# Fitting a helical minibinder to a DUF924 protein

The target is a DUF924 domain-containing protein from Shewanella, or possibly one domain of it, and the starting design is a 93-residue minibinder. Every structure and binding outcome described here is computed rather than measured.

Target: MEQFLQQWFHHYEKGEGVEAKELSQETLSHWQQLLGGAKSGELEHWQKNPPGRLALILLMGPVAHLLEDEAALALQLKARDLCVSGVDRGFDTQLEPLQRRCFYDPLFYSSKSEDRALLVRLLEGMQSHMATTARPAWSHWYQQASLAN

Starting design: MARLIAEAYGAYERLASYIDDPEHERLAEEALRRLQELAEQLKVEAERVIAESGGHPSPREMIELIFAKSIQRDARRLARRLARLKRRWRGGQ

Co-folded model of the target and the binder:
């Protein structure tokens, strides 16, 4: 999972990979294999630690959508369940701020009012631990979560 | 875009709960119609984001564009699936 997270955050921070054709064939093949493993349950043990659970959330969310998987919408619902149960176990608080923000993606994209309320509380809990240089990003996330959507 | 994406997942979840049950055909149709409306709104919003960024969306905008494209594709796929199921339930045409 560490190689996947390095690849994902590299492309994420660079703003690359809006379309699958923008990725190298090696990266595409690797992510397709991992997504297949996540769907089959082969990677279920990854959910037992914070980085592994984050990797599954990213695979079942943005990676599944990027690769145009037929089950992408259903997988995003499963990513939400991984996020919520991970929060119950305190896995989110063990991640660096950018990773933690990505861990919460399923809550940002949920129509459930309890998920929105949870998201606001989680972001409030992050505030005291944010470095000064990261506070503008946090303020944007908080504003987005606090609005009606 | 985040709000539209979230509402689309809500509509999808409802559609998924009804789509294979002929007794809930009307509820499946309503959920599909809502998902299609949201997919169209996402298309318009995605075009606006690309134009306003000058073709260089931020990393977060990039992720939301990926979601928007996928939702549009899947709304079309699910419409075809429901149409096929309705024909089967009615004994074909």
């Amino acid at each position: 999972m560490e190689q996947f997270l390095q690849q994902w955050f590299h492309h994420y921070e660079k703003g690359e990979g809006v379309e699958a054709k923008e990725l190298s064939q090696e990266t595409l093949s690797h992510w397709q294999q991992l997504l297949g493993g996540a769907k089959s349950g082969e990677l279920e043990h990854w959910q037992k630690n914070p980085p592994g659970r984050l990797a599954l959330i990213l695979l079942m969310g943005p990676v599944a959508h990027l690769l145009e998987d037929e089950a992408a919408l259903a997988l995003q619902l499963k990513a939400r369940d991984l996020c919520v149960s991970g929060v119950d176990r305190g896995f989110d608080t063990q991640l660096e701020p950018l990773q933690r923000r990505c861990f919460y993606d399923p809550l940002f994209y949920s129509s459930k009012s309890e998920d929105r309320a949870l998201l606001v509380r989680l972001l409030e809990g992050m505030q005291s631990h944010m470095a000064t240089t990261a506070r503008p990003a946090w303020s944007h996330w908080y504003q987005q979560a606090s609005l009606a959507n | 875009m985040a709000r539209l994406i979230a509402e689309a997942y809500g509509a999808y979840e409802r559609l998924a709960s009804y789509i294979d049950d002929p007794e809930h055909e009307r509820l499946a149709e309503e959920a599909l119609r809502r998902l299609q409306e949201l997919a169209e709104q996402l298309k318009v919003e995605a075009e606006r984001v690309i134009a306003e960024s000058g073709g260089h969306p931020s990393p977060r905008e990039m992720i939301e564009l990926i979601f928007a494209k996928s939702i549009q594709r899947d709304a079309r796929r699910l419409a075809r699936r429901l149409a096929r199921l309705k024909r089967r339930w009615r004994g074909g045409q």

The binder meets the target with its first and third helices. Helix 1 lays A2, I5 and A6 against target Y109, rests Y12 on target L73, A74 and L77, and pairs E13 with target K112. Helix 3 sets I63, I66 and F67 against a largely nonpolar surface that includes target W8, V18, P62 and L66, then runs past the target's acidic loop, E68 to E70.

## 1. E64I

For E64I, predicted binding is far lower than for the starting design. The glutamate in binder helix 3 both touches target Y109 and hydrogen-bonds to it. Isoleucine keeps the contact but cannot form the bond, which suggests that the tyrosine hydroxyl needs a polar partner. The starting design remains the running best.

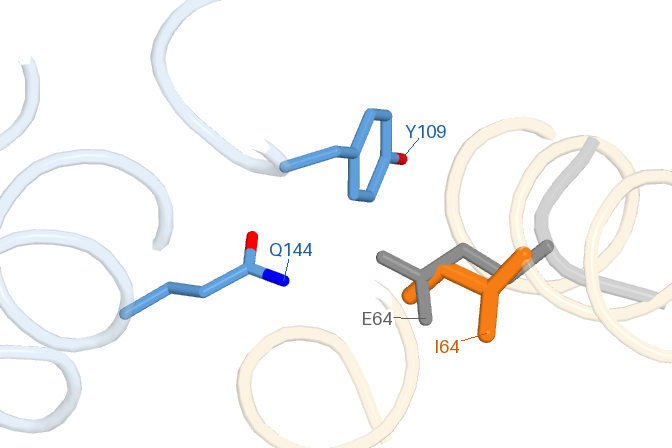
E64I beside target Y109 and Q144, with the old side chain gray, the new one orange and target residues blue. In every panel, a dashed line is a polar contact in that particular model; the text counts only contacts that most of the models share.

## 2. D74Q

D74Q is predicted to benefit binding. The helix 3 aspartate touches only target L73, while glutamine also reaches target E70 and hydrogen-bonds to the backbone of D69. A longer, neutral amide probably suits this acidic loop because it offers a donor and removes a negative charge. This design becomes the running best.

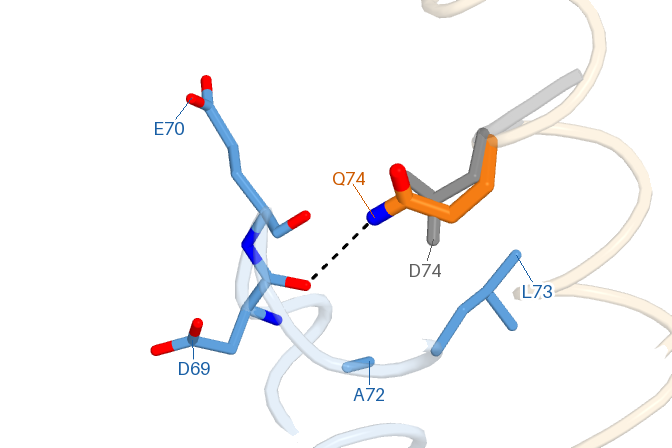
D74Q with target D69, E70, A72 and L73.

## 3. F67Y

For this binder, F67Y is binding-neutral in the prediction. Either ring, projecting from helix 3, lies against target G61, P62, H65 and Y109. Tyrosine adds a hydrogen bond to target Q76, which may only repay the cost of taking its hydroxyl out of water. The binder keeps F67.

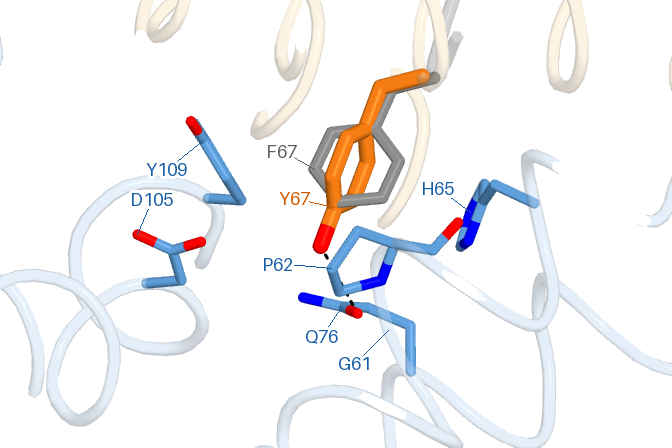
F67Y among target G61, P62, H65, Q76 and Y109.

## 4. E64D

With E64D, computed binding is higher. Aspartate preserves the hydrogen bond to target Y109 while giving up glutamate's packing against it. Set beside the isoleucine result, this implies that the polar bond matters more than the packing, and the shorter side chain may lose less freedom in forming it. E64D joins D74Q in the running best.

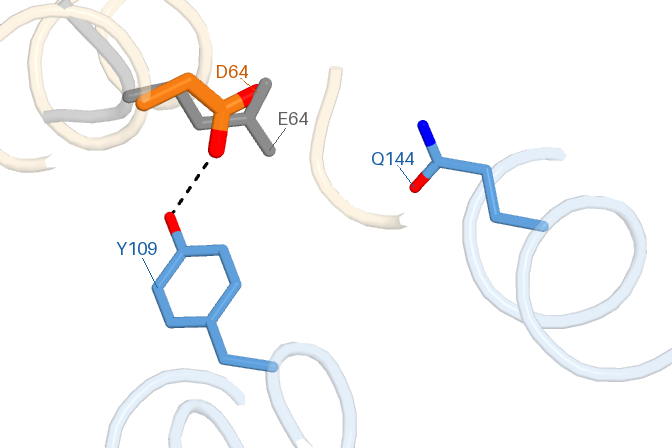
E64D beside target Y109 and Q144.

## 5. I50L

For modelled binding, I50L is inconsequential. This position lies in binder helix 2, where neither isomer makes lasting contact with the target. Binder P59 and M62 pick up contacts with target E13 and E16, respectively, without evident benefit. The swap is not kept.

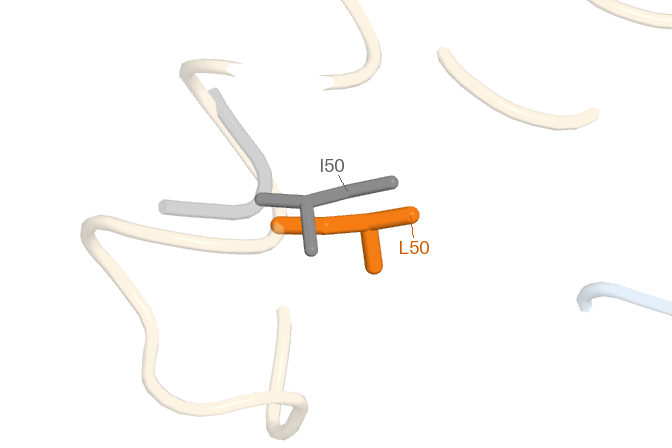
I50L, with no target residue near enough to be drawn.

## 6. R60D

R60D is expected neither to help nor to hinder binding. Early in helix 3, arginine forms a salt bridge with target D105 but sits near the like charge of target R101. Aspartate pairs with R101 instead and hydrogen-bonds to target Y12 and W141. Because the patch carries both charges, the reversal seems to trade one workable arrangement for another. The binder retains R60.

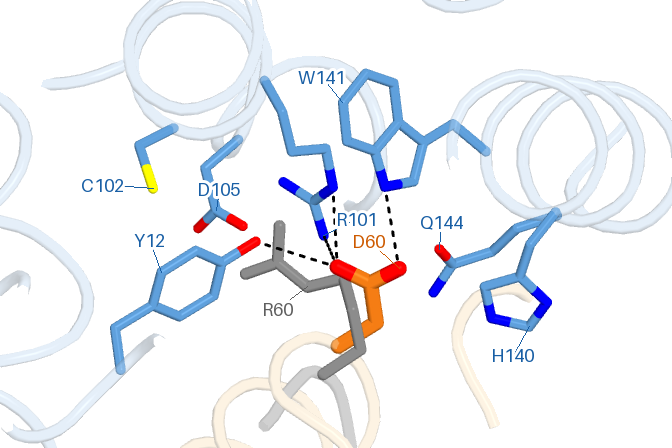
R60D with target Y12, R101, D105, H140 and W141.

## 7. I66W

For I66W, predicted binding is lower. The helix 3 isoleucine fits against target V18, H65 and L66. Tryptophan keeps these neighbours, adds target G17 and P62, and bonds to the backbone of G17 and V18. The added contacts do not explain the decline, although accommodating so large a ring may carry a cost. The swap is dropped.

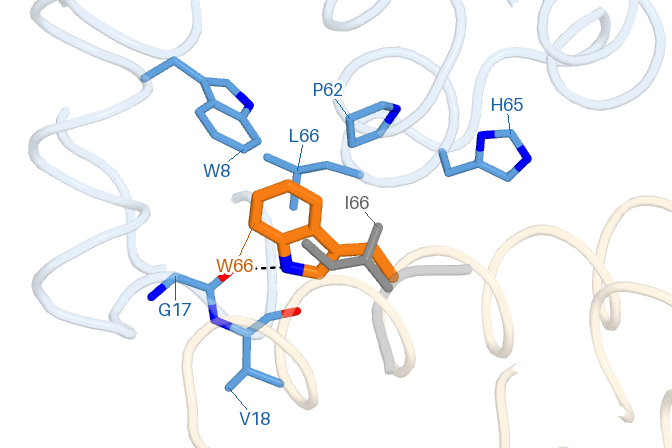
I66W among target G17, V18, P62, H65 and L66.

## 8. S70Y

S70Y is harmful to computed binding. The small helix 3 serine touches target H65, whereas tyrosine extends to target E68 and A72 and bonds to the D69 backbone. Meanwhile, binder Q74 loses its own bond to that backbone, and binder Y12 loses target A74 and L77. The ring appears to gain its contacts at the expense of existing ones, and serine stays.

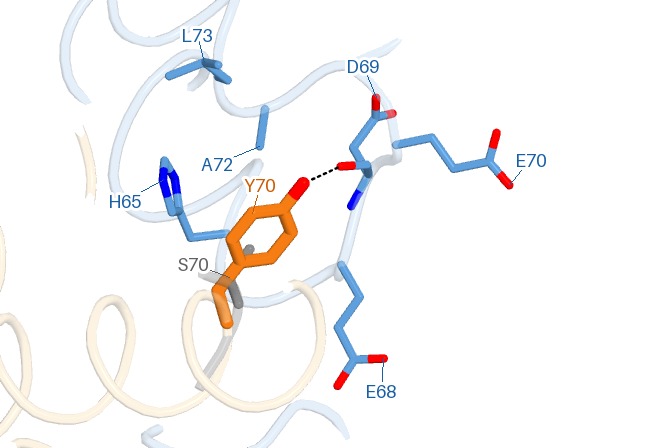
S70Y with target H65, E68, D69 and A72.

## 9. E13S+S70N

Together, E13S+S70N greatly hinder predicted binding. In helix 1, serine gives up glutamate's salt bridge to target K112 and its contact with target L77. In helix 3, asparagine still touches target H65 and adds a bond to its backbone, while binder Q74 loses contact with target E70. The missing salt bridge is a plausible cause, but neither swap is tested alone. Neither is carried forward.

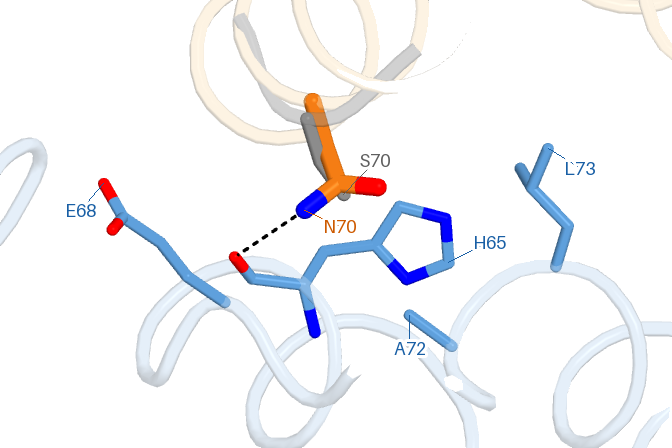
S70N with target H65, E68, A72 and L73.

## 10. R77N

With R77N, modelled binding holds steady. The helix 3 arginine lies against target E70 and bonds to its backbone, while asparagine makes no persistent contact. This interaction at the edge of the interface apparently contributes little, perhaps because water competes for it. The running best is unchanged.

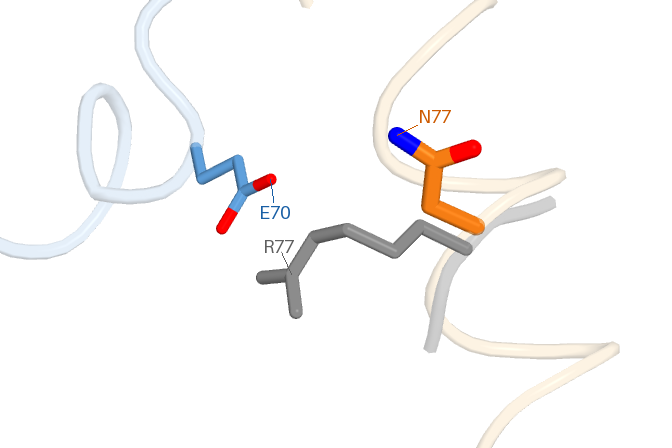
R77N near target E70.

## 11. Y12V

Y12V is predicted to be very harmful to binding. The tyrosine in binder helix 1 spans target L73, A74 and L77, but valine reaches only L73. The broad ring probably serves to cover this nonpolar patch, and valine is also less suited to a helix. Tyrosine is retained.

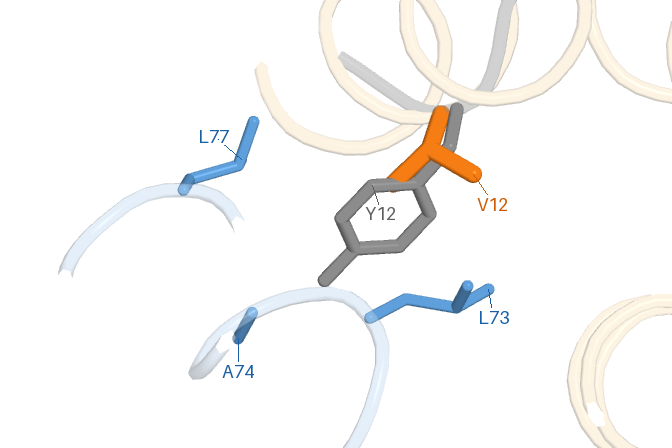
Y12V against target L73, A74 and L77.

## 12. Y9I+M62R

For this binder, Y9I+M62R helps predicted binding. In helix 1, isoleucine keeps tyrosine's contact with target Q76 but loses target L73 and the hydrogen bond to H65. In helix 3, arginine keeps methionine's contacts with target G17 and V18, adds G15 and bonds to the backbone of target Y12. Binder I63 and L65 also gain contacts with target P62 and V18, respectively.

Arginine may anchor this end of the site while the smaller isoleucine lets the helices settle, but their contributions cannot be separated. Both swaps enter the running best.

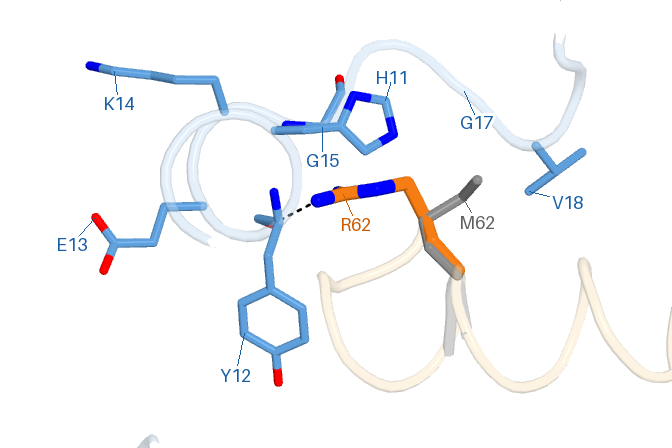
M62R with target Y12, G15, G17 and V18.

## 13. R73N

For R73N, computed binding is about the same. The helix 3 arginine forms a salt bridge with target E68, and asparagine replaces it with a hydrogen bond. A neutral polar partner thus seems sufficient for this glutamate. The binder keeps R73.

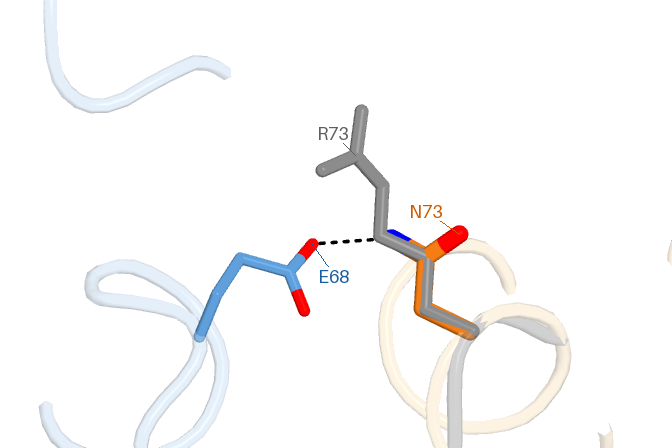
R73N beside target E68.

## 14. Q74Y

Q74Y is detrimental to modelled binding. Tyrosine preserves glutamine's bond to the target D69 backbone and its contacts with E70 and L73, and adds backbone bonds to target E70, A71 and A72. These gains do not account for the result. Farther off, binder R62 loses target G17 and binder L65 loses target V18, hinting that the ring shifts helix 3. Glutamine stays.

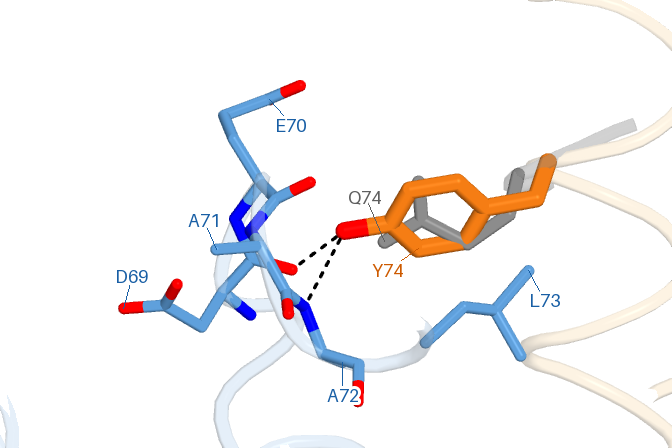
Q74Y along target D69, E70, A71, A72 and L73.

## 15. R73K

R73K is predicted to be binding-neutral. Lysine reproduces both arginine's packing and its salt bridge with target E68. Together with the asparagine result, this suggests that the position accepts a range of hydrogen-bond donors. The swap is not adopted.

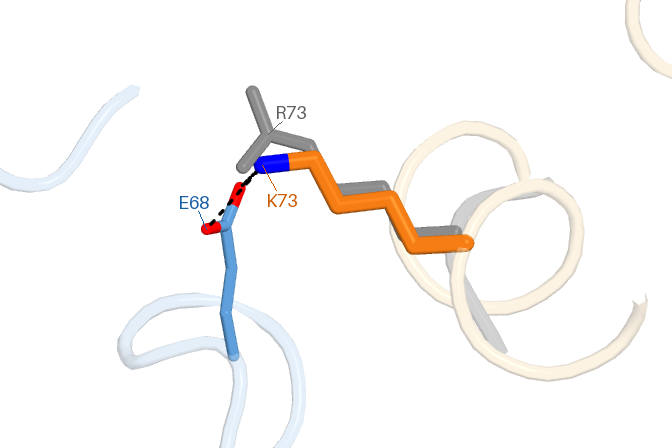
R73K beside target E68.

## 16. L78A

For L78A, expected binding is lower. The helix 3 leucine only grazes target L73, and alanine has no stable target contact. Binder R62, L65 and Q74 also lose some packing against the target, so leucine may act indirectly by holding the helix in position. The running best keeps it.

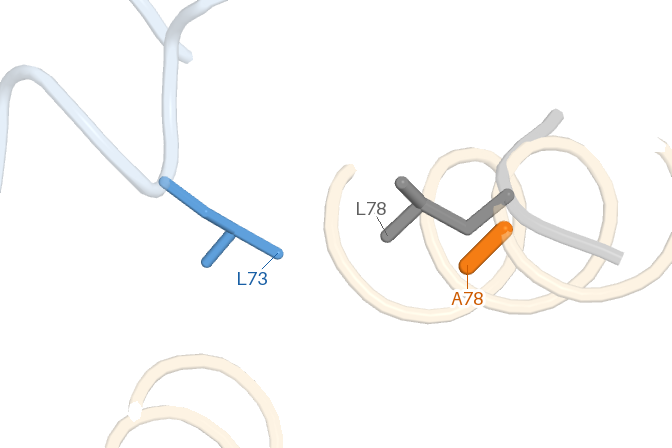
L78A near target L73.

## The final design

The best design overall is design 12, which carries Y9I+M62R+E64D+D74Q. Its predicted binding is far better than that of the starting design, and its interface is modelled with confidence.

Final design: MARLIAEAIGAYERLASYIDDPEHERLAEEALRRLQELAEQLKVEAERVIAESGGHPSPRERIDLIFAKSIQRQARRLARRLARLKRRWRGGQ

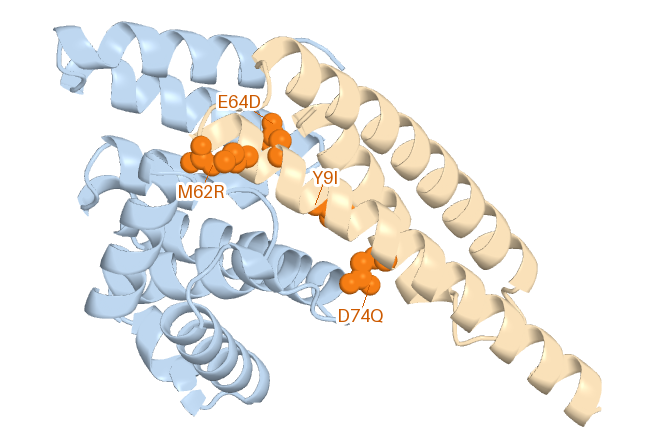
The final complex, with the target pale blue, the binder pale orange and the side chains changed from the start as orange spheres.

## What this target wants from a binder

The predictions favor a nonpolar centre on helix 3, with binder I63, a moderately sized I66 and an aromatic ring at 67 gathered around target P62 and H65. On helix 1, they favor a broad ring at binder position 12 to cover target L73, A74 and L77.

Around this centre, they favor specific polar partners: a short carboxylate at binder position 64 for target Y109, and a neutral amide at 74 for the target D69 backbone. Binder I9 and R62 are supported only as a pair. Binder E13, opposite target K112, looks worth preserving, though that evidence also comes from a double swap. Binder positions 50, 60, 73 and 77 tolerate the alternatives tried.

The predictions disfavor a nonpolar side chain at binder position 64, smaller ones at 12 and 78, and bulky aromatics at 66, 70 and 74, even when those rings add hydrogen bonds and contacts.